# Editing a minibinder against integration host factor subunit beta

The target is integration host factor subunit beta from Candidatus Firestonebacteria, or possibly one domain of it: MVRSDIVKKVAKETGLSAKDTEKIVDIILESVVDYVQKGNKLELRGFGTFMVKQRAGRIARNLKTNEDLPLPSRKVIYFKAGKELKNIRKEEK

The starting design is a 67-residue minibinder: DEEGEGDSPSFREAVNIISSRVLDFVREIKKSAGESGEVSKKMKKRVRKAVRSALKMLTKSFAKANQ

Folding the sequences together gives this model.
């Protein structure tokens, strides 16, 4: 959905074949993930910032068996909405 | 109001890095087709514009998904 919309836009702007454009879009998407995962921020004025957060590991308890279940730490992509985007969220659609 | 220059320094840097990666792929496509692998200045500008557009579309889509 988002990928296909991006493919159409990039194909129009570059004039490349659909097949080549799909590979270019894959490169773009993976590069965004890499950029954010290195601790960089991808900030867009008025919308927000993408960043990576380390989620701490924890131990959960199974209440039926009373056994502990360890959950390892992991990295997650976090989006912090800007003030303008939060106002848009209040307007339903 | 700033027209066309609402981009932060980090966004511009990301566009530059990603555009470079895309251009490397474009050069490989041209070489595989038996061409010189040289990319025109016009194509470089179009790639950069396309990368910028793609990043803005991703941000809007991600904001929508977080609602």
């Amino acid at each position: 959905m988002v990928r296909s919309d991006i493919v159409k836009k990039v194909a129009k702007e570059t004039g490349l074949s659909a097949k080549d454009t799909e590979k270019i879009v894959d490169i773009i998407l993976e590069s965004v993930v890499d950029y954010v995962q290195k601790g960089n921020k991808l900030e867009l004025r008025g919308f927000g910032t993408f960043m990576v957060k380390q989620r701490a590991g924890r131990i959960a308890r199974n209440l039926k068996t009373n056994e502990d279940l360890p959950l390892p730490s992991r990295k997650v992509i976090y989006f912090k909405a800007g003030k303008e985007l939060k106002n848009i969220r209040k307007e339903e659609k | 109001d700033e027209e066309g220059e609402g981009d932060s320094p980090s966004f511009r840097e990301a566009v530059n890095i990603i555009s470079s990666r895309v251009l490397d792929f474009v050069r490989e496509i041209k070489k595989s087709a038996g061409e010189s692998g040289e990319v025109s200045k016009k194509m470089k500008k179009r790639v950069r514009k396309a990368v910028r557009s793609a990043l803005k579309m991703l941000t809007k889509s991600f904001a929508k998904a977080n609602q």

The site spans target helices and strands. The helices offer hydrophobic side chains such as Ile24 and Ile28, along with Ser31, Asp34 and Tyr35, while the strands contribute Leu42, Leu44, Phe47, Phe50 and Phe79. The binder meets this surface with an N-terminal loop and two helices.

Every structure and binding effect here is computed rather than measured, so read each as a prediction. Each design makes one edit to the incumbent, the best binder so far, and is compared with it.

## Design 1: Lys49 to Arg

Binder Lys49, in the second helix, rests against target Glu13. The Arg variant is predicted to preserve affinity, so the starting design remains the incumbent. Arginine touches the same glutamate, and one long, positive side chain probably serves as well as the other.

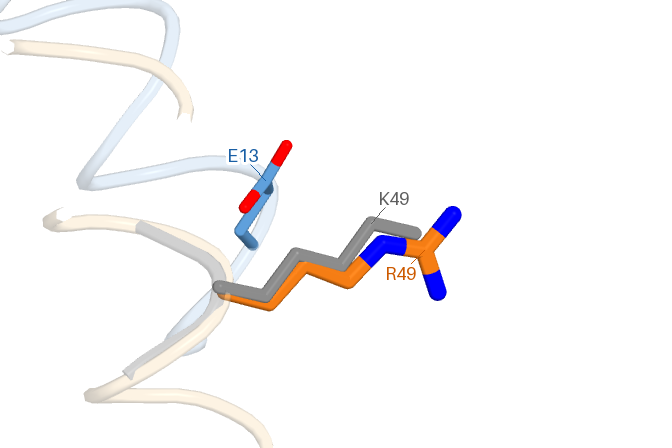
Lys49 to Arg beside target Glu13, with the old side chain in gray, the new one in orange and target residues in blue. Each close-up shows one of several predicted models, with close polar atoms joined by dashes; only those that persist from model to model count as bonds in the text.

## Design 2: Phe62 to Tyr

Near the end of the second helix, binder Phe62 lies against target Phe50 and Phe79. With Tyr here, predicted binding holds about level, and the edit is not kept. The ring retains both partners and also reaches target Ile77. The added hydroxyl appears to fit without contributing much.

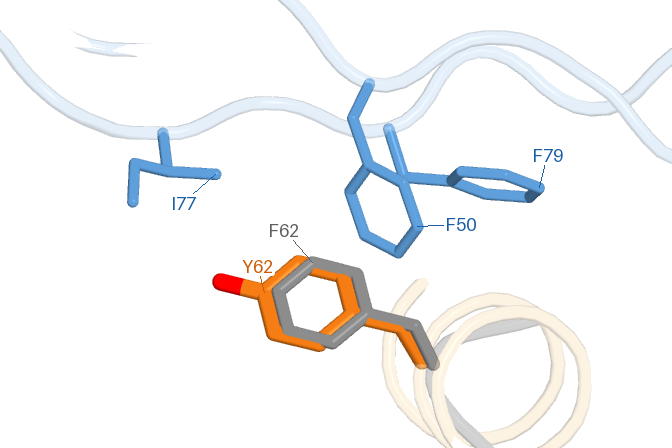
Phe62 to Tyr among target Phe50, Ile77 and Phe79.

## Design 3: Arg21 to Gly

Binder Arg21, in the first helix, hydrogen-bonds to target Ser31 and forms a salt bridge with Asp34, though it also sits near the target's positive Lys38. In the prediction, the Gly variant seems to bind far less strongly than the incumbent, and it is dropped.

The variant cannot be placed reliably on the target, so its contacts are unknown. Glycine has no side chain to make those polar interactions, and it also tends to destabilize helices. Either effect could contribute.

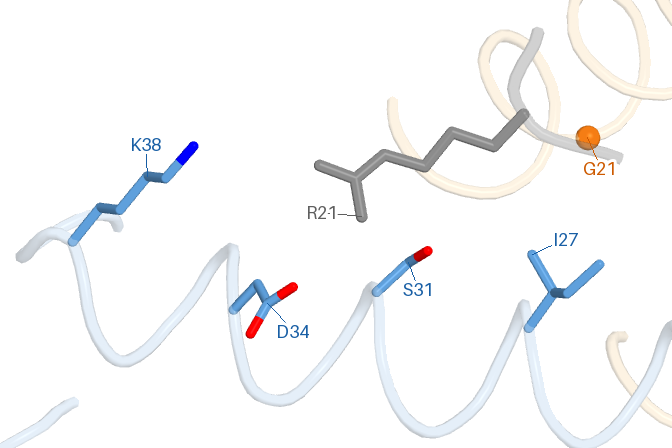
Arg21 to Gly, with the variant laid onto the earlier design's pose beside target Ile27, Ser31, Asp34 and Lys38.

## Design 4: Gly6 to Asp

Gly6, in the binder's N-terminal loop, only grazes target Arg45. Relative to the incumbent, Asp leaves the modelled association about the same, so glycine stays. Aspartate could in principle pair with the arginine, but it remains just as marginal a neighbor, which may be why its charge brings no gain.

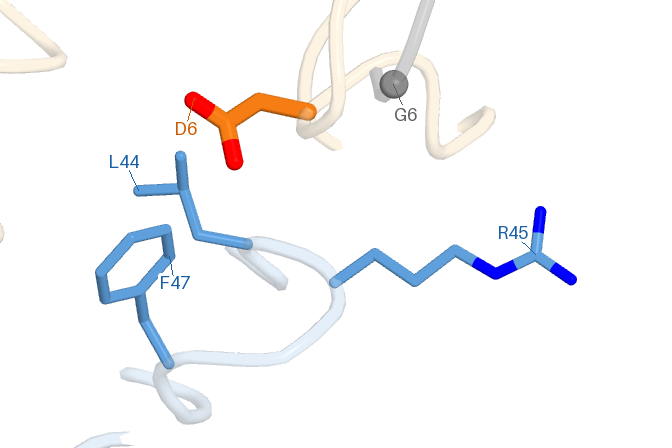
Gly6 to Asp near target Leu44, Arg45 and Phe47.

## Design 5: Glu2 to His

Binder Glu2, near the tip of that loop, has no lasting contact with the target. The His variant is computed to be roughly neutral for affinity and is set aside. Histidine brushes target Arg45, while elsewhere binder Phe25 meets target Asp20 and binder Ala50 meets target Glu13. These additions apparently count for little.

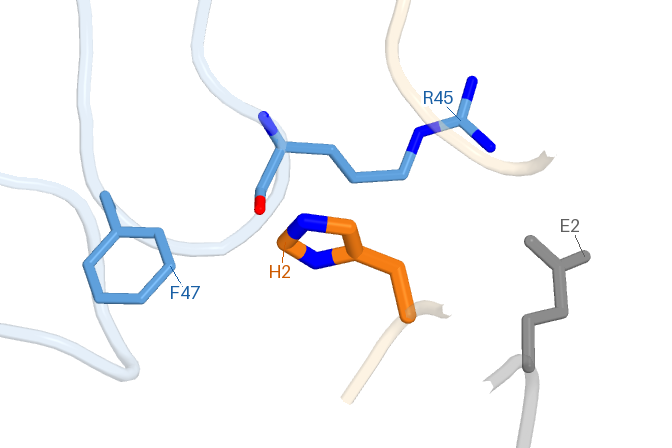
Glu2 to His near target Arg45 and Phe47, with the old binder laid onto the new pose.

## Design 6: Thr59 to Ile

Binder Thr59, in the second helix, sits among target Leu44, Phe47 and Phe50. With Ile in its place, predicted binding improves, and this design becomes the incumbent.

Isoleucine keeps target Leu44 and Phe50 and trades Phe47 for Phe79. Its binder neighbor Leu58 also gains contact with target Phe50. Both threonine and isoleucine branch at the beta carbon, but isoleucine is larger and has no hydroxyl, which likely suits a patch whose side chains offer no hydrogen-bond partner.

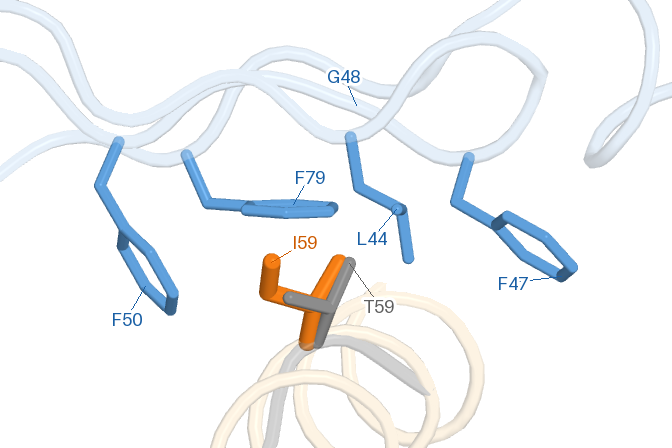
Thr59 to Ile among target Leu44, Phe47, Gly48, Phe50 and Phe79.

## Design 7: Phe11 to Tyr

Early in the first helix, binder Phe11 leans on target Leu42. The Tyr variant appears to bind less strongly than the incumbent in the model, and it is rejected.

The new ring touches target Leu44 instead. Other packing is lost too: binder Ile18 with target Val32, binder Lys49 with target Glu13, and binder Leu58 with target Phe50. A hydroxyl may be awkward in this hydrophobic spot, nudging the binder out of position.

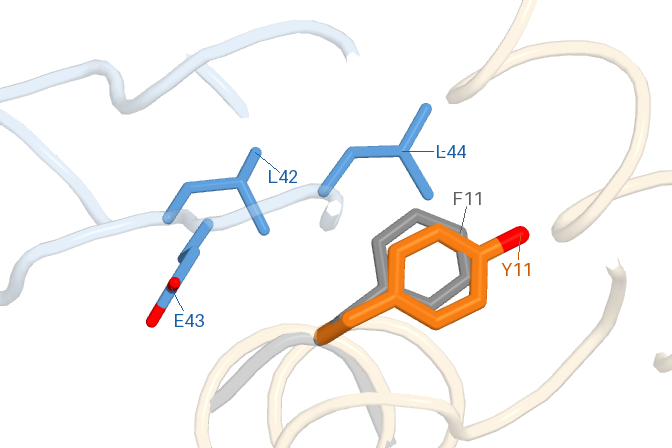
Phe11 to Tyr beside target Leu42, Glu43 and Leu44.

## Design 8: Val26 to Ile

Binder Val26, in the first helix, scarcely reaches target Leu16 and Ile24. Compared with the incumbent, Ile makes little difference to the predicted association and is not retained. The extra carbon brings it into fuller contact with both residues, and binder Asn66 picks up target Phe79. Closing a small gap evidently does not guarantee a gain.

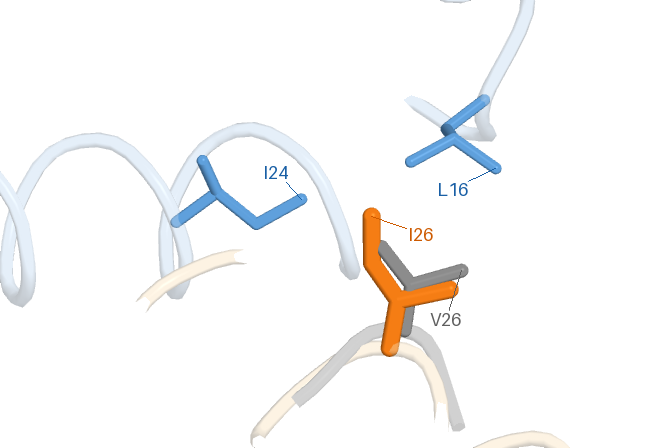
Val26 to Ile next to target Leu16 and Ile24.

## Design 9: Lys56 to Met

Binder Lys56, in the second helix, lies along target Leu44. The Met variant is expected to have about the same affinity, so lysine stays. Methionine touches the same leucine, suggesting that the hydrocarbon stem of lysine already supplies what this contact needs.

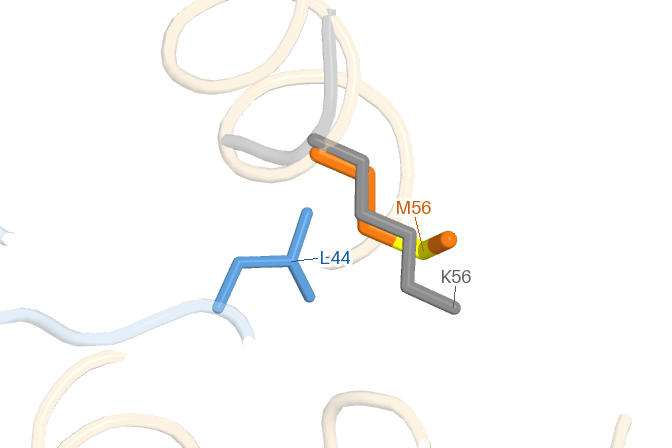
Lys56 to Met beside target Leu44.

## Design 10: Ala14 to Trp

Binder Ala14, in the first helix, faces target Tyr35. Computed binding worsens with Trp, and the edit is discarded.

Tryptophan touches target Ser31, Tyr35 and Leu42, and binder Asn66 gains target Phe79. However, binder Ser8 loses its hydrogen bond to the backbone of target Glu43, and binder Ser10 loses its bonds to target Tyr35 and Lys41. The bulky ring probably props this end of the binder away from the target.

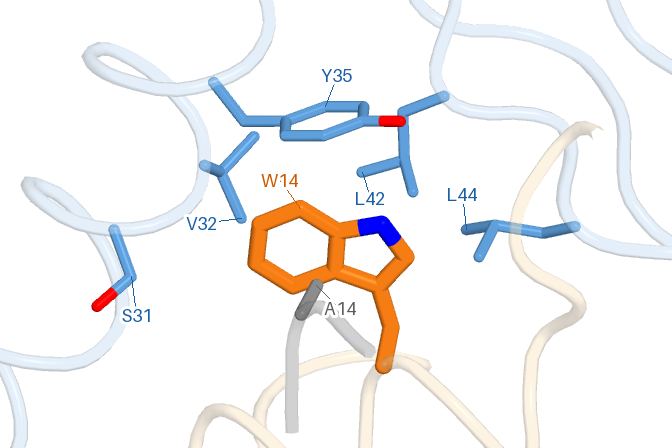
Ala14 to Trp among target Ser31, Val32, Tyr35, Leu42 and Leu44.

## Design 11: Ser8 to Thr

Binder Ser8, in the loop just before the first helix, touches target Glu43 and hydrogen-bonds to its backbone. The Thr variant is predicted to bind more strongly than the incumbent and replaces it, carrying Ile59 along.

Threonine keeps both interactions and adds contact with target Arg45. The likely advantage is a methyl group that adds packing while the hydroxyl goes on doing its job. Beta branching may also steady the loop.

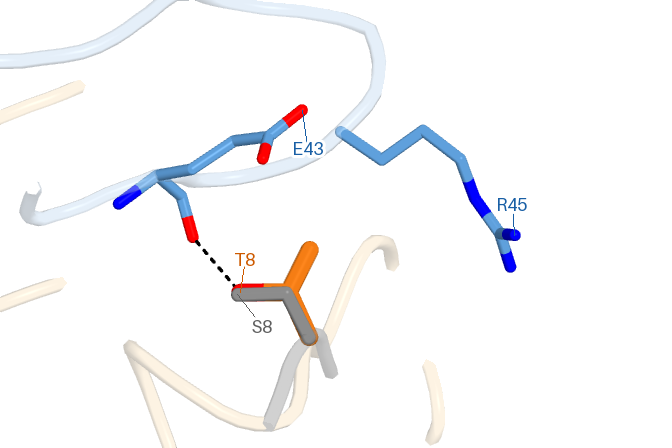
Ser8 to Thr beside target Glu43 and Arg45.

## Design 12: Phe62 to Tyr

With Thr8 and Ile59 in the binder, Phe62 still meets target Phe50 and Phe79. Relative to this incumbent, Tyr leaves the computed association essentially unchanged and is passed over. It has the same partners, so the aromatic ring common to both residues seems to do the work.

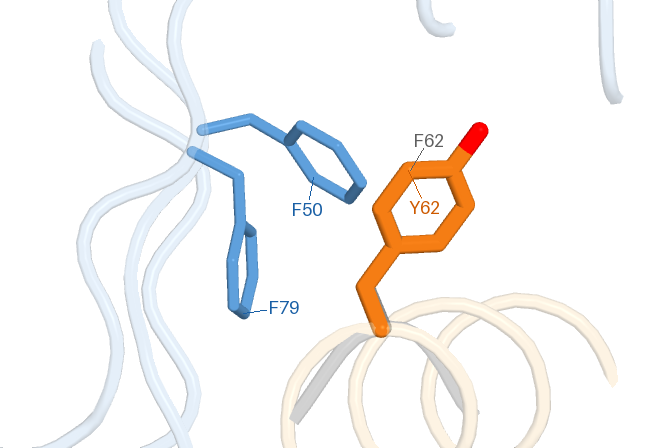
Phe62 to Tyr against target Phe50 and Phe79.

## Design 13: Phe11 to Tyr

In the current incumbent, binder Phe11 contacts both Leu42 and Leu44 of the target. The Tyr edit is predicted to lower affinity, and phenylalanine stays. Tyrosine touches only target Leu44. As in design 7, contact with target Leu42 disappears, which supports the idea that the hydroxyl keeps the ring from settling there.

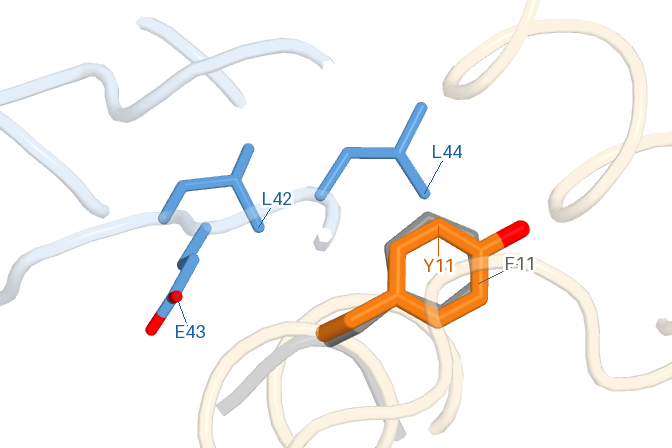
Phe11 to Tyr alongside target Leu42, Glu43 and Leu44.

## Design 14: Leu55 to Val

Binder Leu55, in the second helix, makes only glancing contact with target Ile28, Val32 and Leu42. Modelled binding improves with Val, which joins Thr8 and Ile59 in a new incumbent.

Valine touches the same residues just as lightly. Elsewhere, binder Ala14 gains target Leu42, while binder Ala63 loses target Leu85. These contacts do not clearly explain the gain, though a shorter side chain might let the helices seat differently.

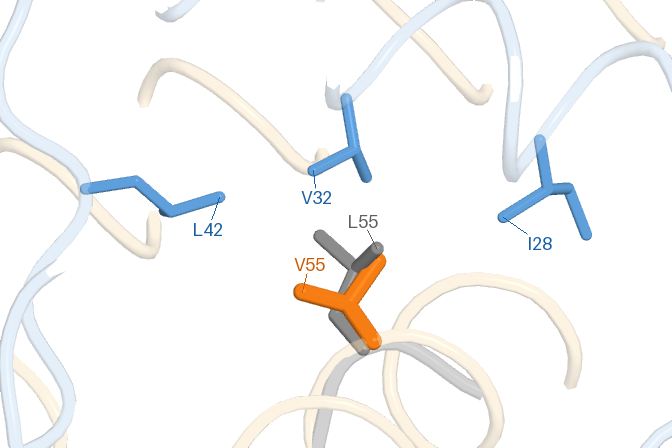
Leu55 to Val near target Ile28, Val32 and Leu42.

## Design 15: Gly6 to Leu

The backbone of binder Gly6 now forms a hydrogen bond with the backbone of target Arg45. The Leu variant looks less strongly bound than the incumbent in the prediction, so it is dropped.

Leucine keeps that bond and adds packing against the arginine, so the contacts do not account for the loss. Since Asp was tolerated in an earlier background, glycine is not always required. A greasy side chain may simply suit this loop poorly.

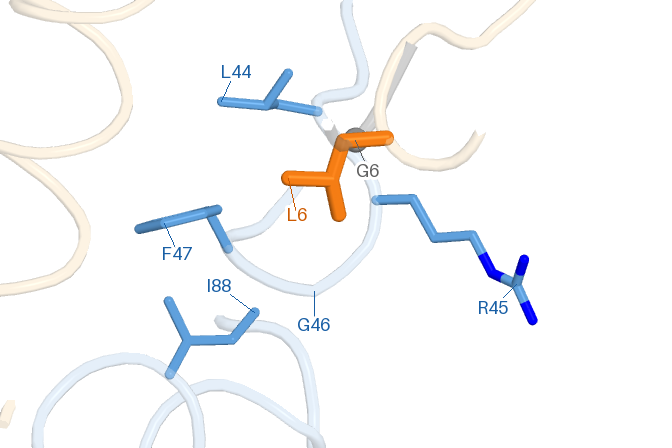
Gly6 to Leu near target Leu44, Arg45, Gly46, Phe47 and Ile88.

## Design 16: Lys49 to Arg

Binder Lys49 now only skims target Glu13. Against the incumbent, Arg does not appreciably alter the predicted association, and lysine remains. Arginine makes fuller contact with the glutamate but shows no salt bridge, perhaps explaining why the closer approach earns nothing.

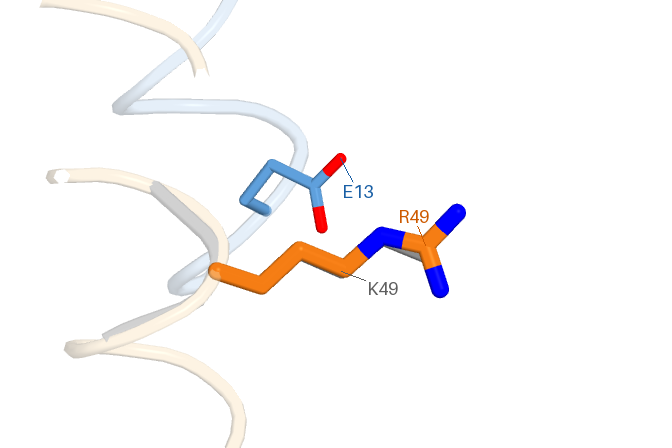
Lys49 to Arg next to target Glu13.

## Design 17: Phe62 to Tyr

In the binder carrying Val55, Phe62 continues to rest on target Phe50 and Phe79. The Tyr variant is computed to keep about the same affinity and is not adopted. Both contacts persist, and the repeated result across backgrounds suggests that this patch accepts either ring.

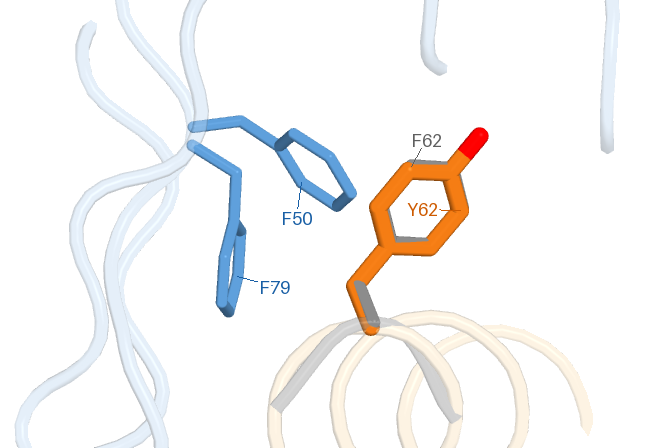
Phe62 to Tyr beside target Phe50 and Phe79.

## Design 18: Ala14 to Asp

Binder Ala14 now nestles against target Tyr35 and Leu42. With Asp, predicted binding worsens sharply, and the incumbent stands.

Aspartate loses target Leu42 and hardly reaches Tyr35. Binder Leu58 gains target Ile6, but the loop lets go: binder Gly6 loses its bond to target Arg45, and binder Thr8 loses both its bond and its packing with target Glu43. Burying a charge here is probably costly. As with Trp, replacing the alanine disrupts hydrogen bonds nearby.

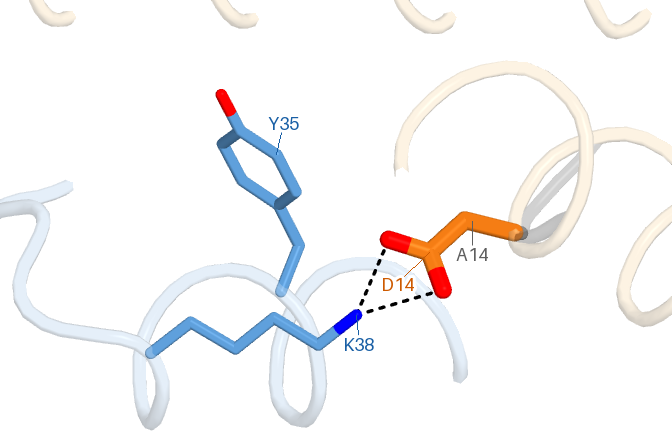
Ala14 to Asp near target Tyr35 and Lys38, with the old binder laid onto the new pose.

## Design 19: Phe11 to Gln

Binder Phe11 spans target Leu42 and Leu44. The Gln variant is expected to bind less strongly than the incumbent and is not kept.

Glutamine retains only target Leu44. Hydrogen bonds from binder Gly6 to target Arg45 and from binder Ser10 to target Tyr35 vanish, as does binder Leu58's contact with target Phe50. New packing by binder Phe25, Ile59 and Phe62 apparently cannot compensate. As with Tyr, a polar group seems a poor match for these leucines.

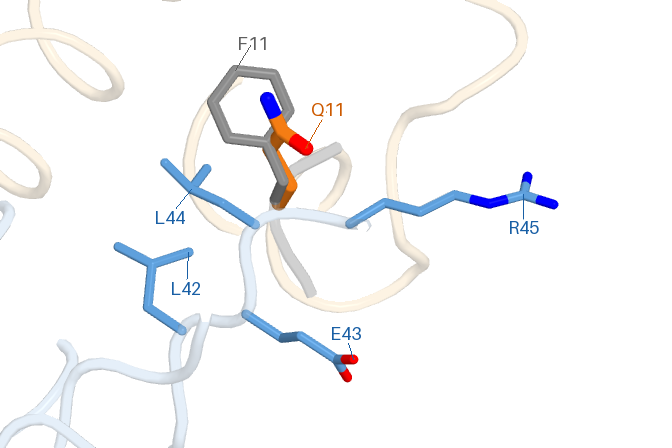
Phe11 to Gln beside target Leu42, Glu43, Leu44 and Arg45.

## The resulting binder

The best binder overall is design 14, which combines Ser8 to Thr, Leu55 to Val and Thr59 to Ile: DEEGEGDTPSFREAVNIISSRVLDFVREIKKSAGESGEVSKKMKKRVRKAVRSAVKMLIKSFAKANQ

It is predicted to bind far better than the starting design, and its interface is modelled with confidence.

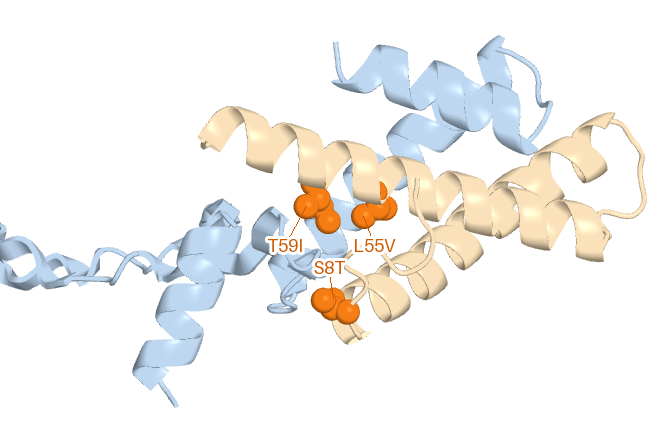
The whole final complex, with the target in pale blue, the binder in pale orange and the side chains that differ from the start as orange spheres.

## What this target wants from a binder

The predictions favor hydrophobic side chains against the target's strands. Binder position 11 does best with Phe on target Leu42 and Leu44. Position 59 prefers Ile to Thr among target Leu44, Phe50 and Phe79, while position 62 takes Phe or Tyr. At position 55, Val is favored over Leu for unclear reasons. Binder Ile18, Phe25, Met57 and Leu58 cover the target's helices, though no edit tests them.

The models also favor well-placed polar contacts. Binder Thr8 offers a hydroxyl to the backbone of target Glu43 and adds a little packing. Binder Arg21 engages target Ser31 and Asp34. A small, nonpolar Ala at binder position 14 appears to keep the nearby hydrogen bonds within reach.

The edits to avoid most are Gly at binder position 21 and Asp at 14, which bring the largest predicted losses, followed by Trp at 14, Tyr or Gln at 11, and Leu at 6. The edits tried at positions 2, 26, 49 and 56 make little difference. Extra contact alone is a poor guide: the predictions favor side chains that fit the hydrophobic surface while leaving the neighboring hydrogen bonds intact.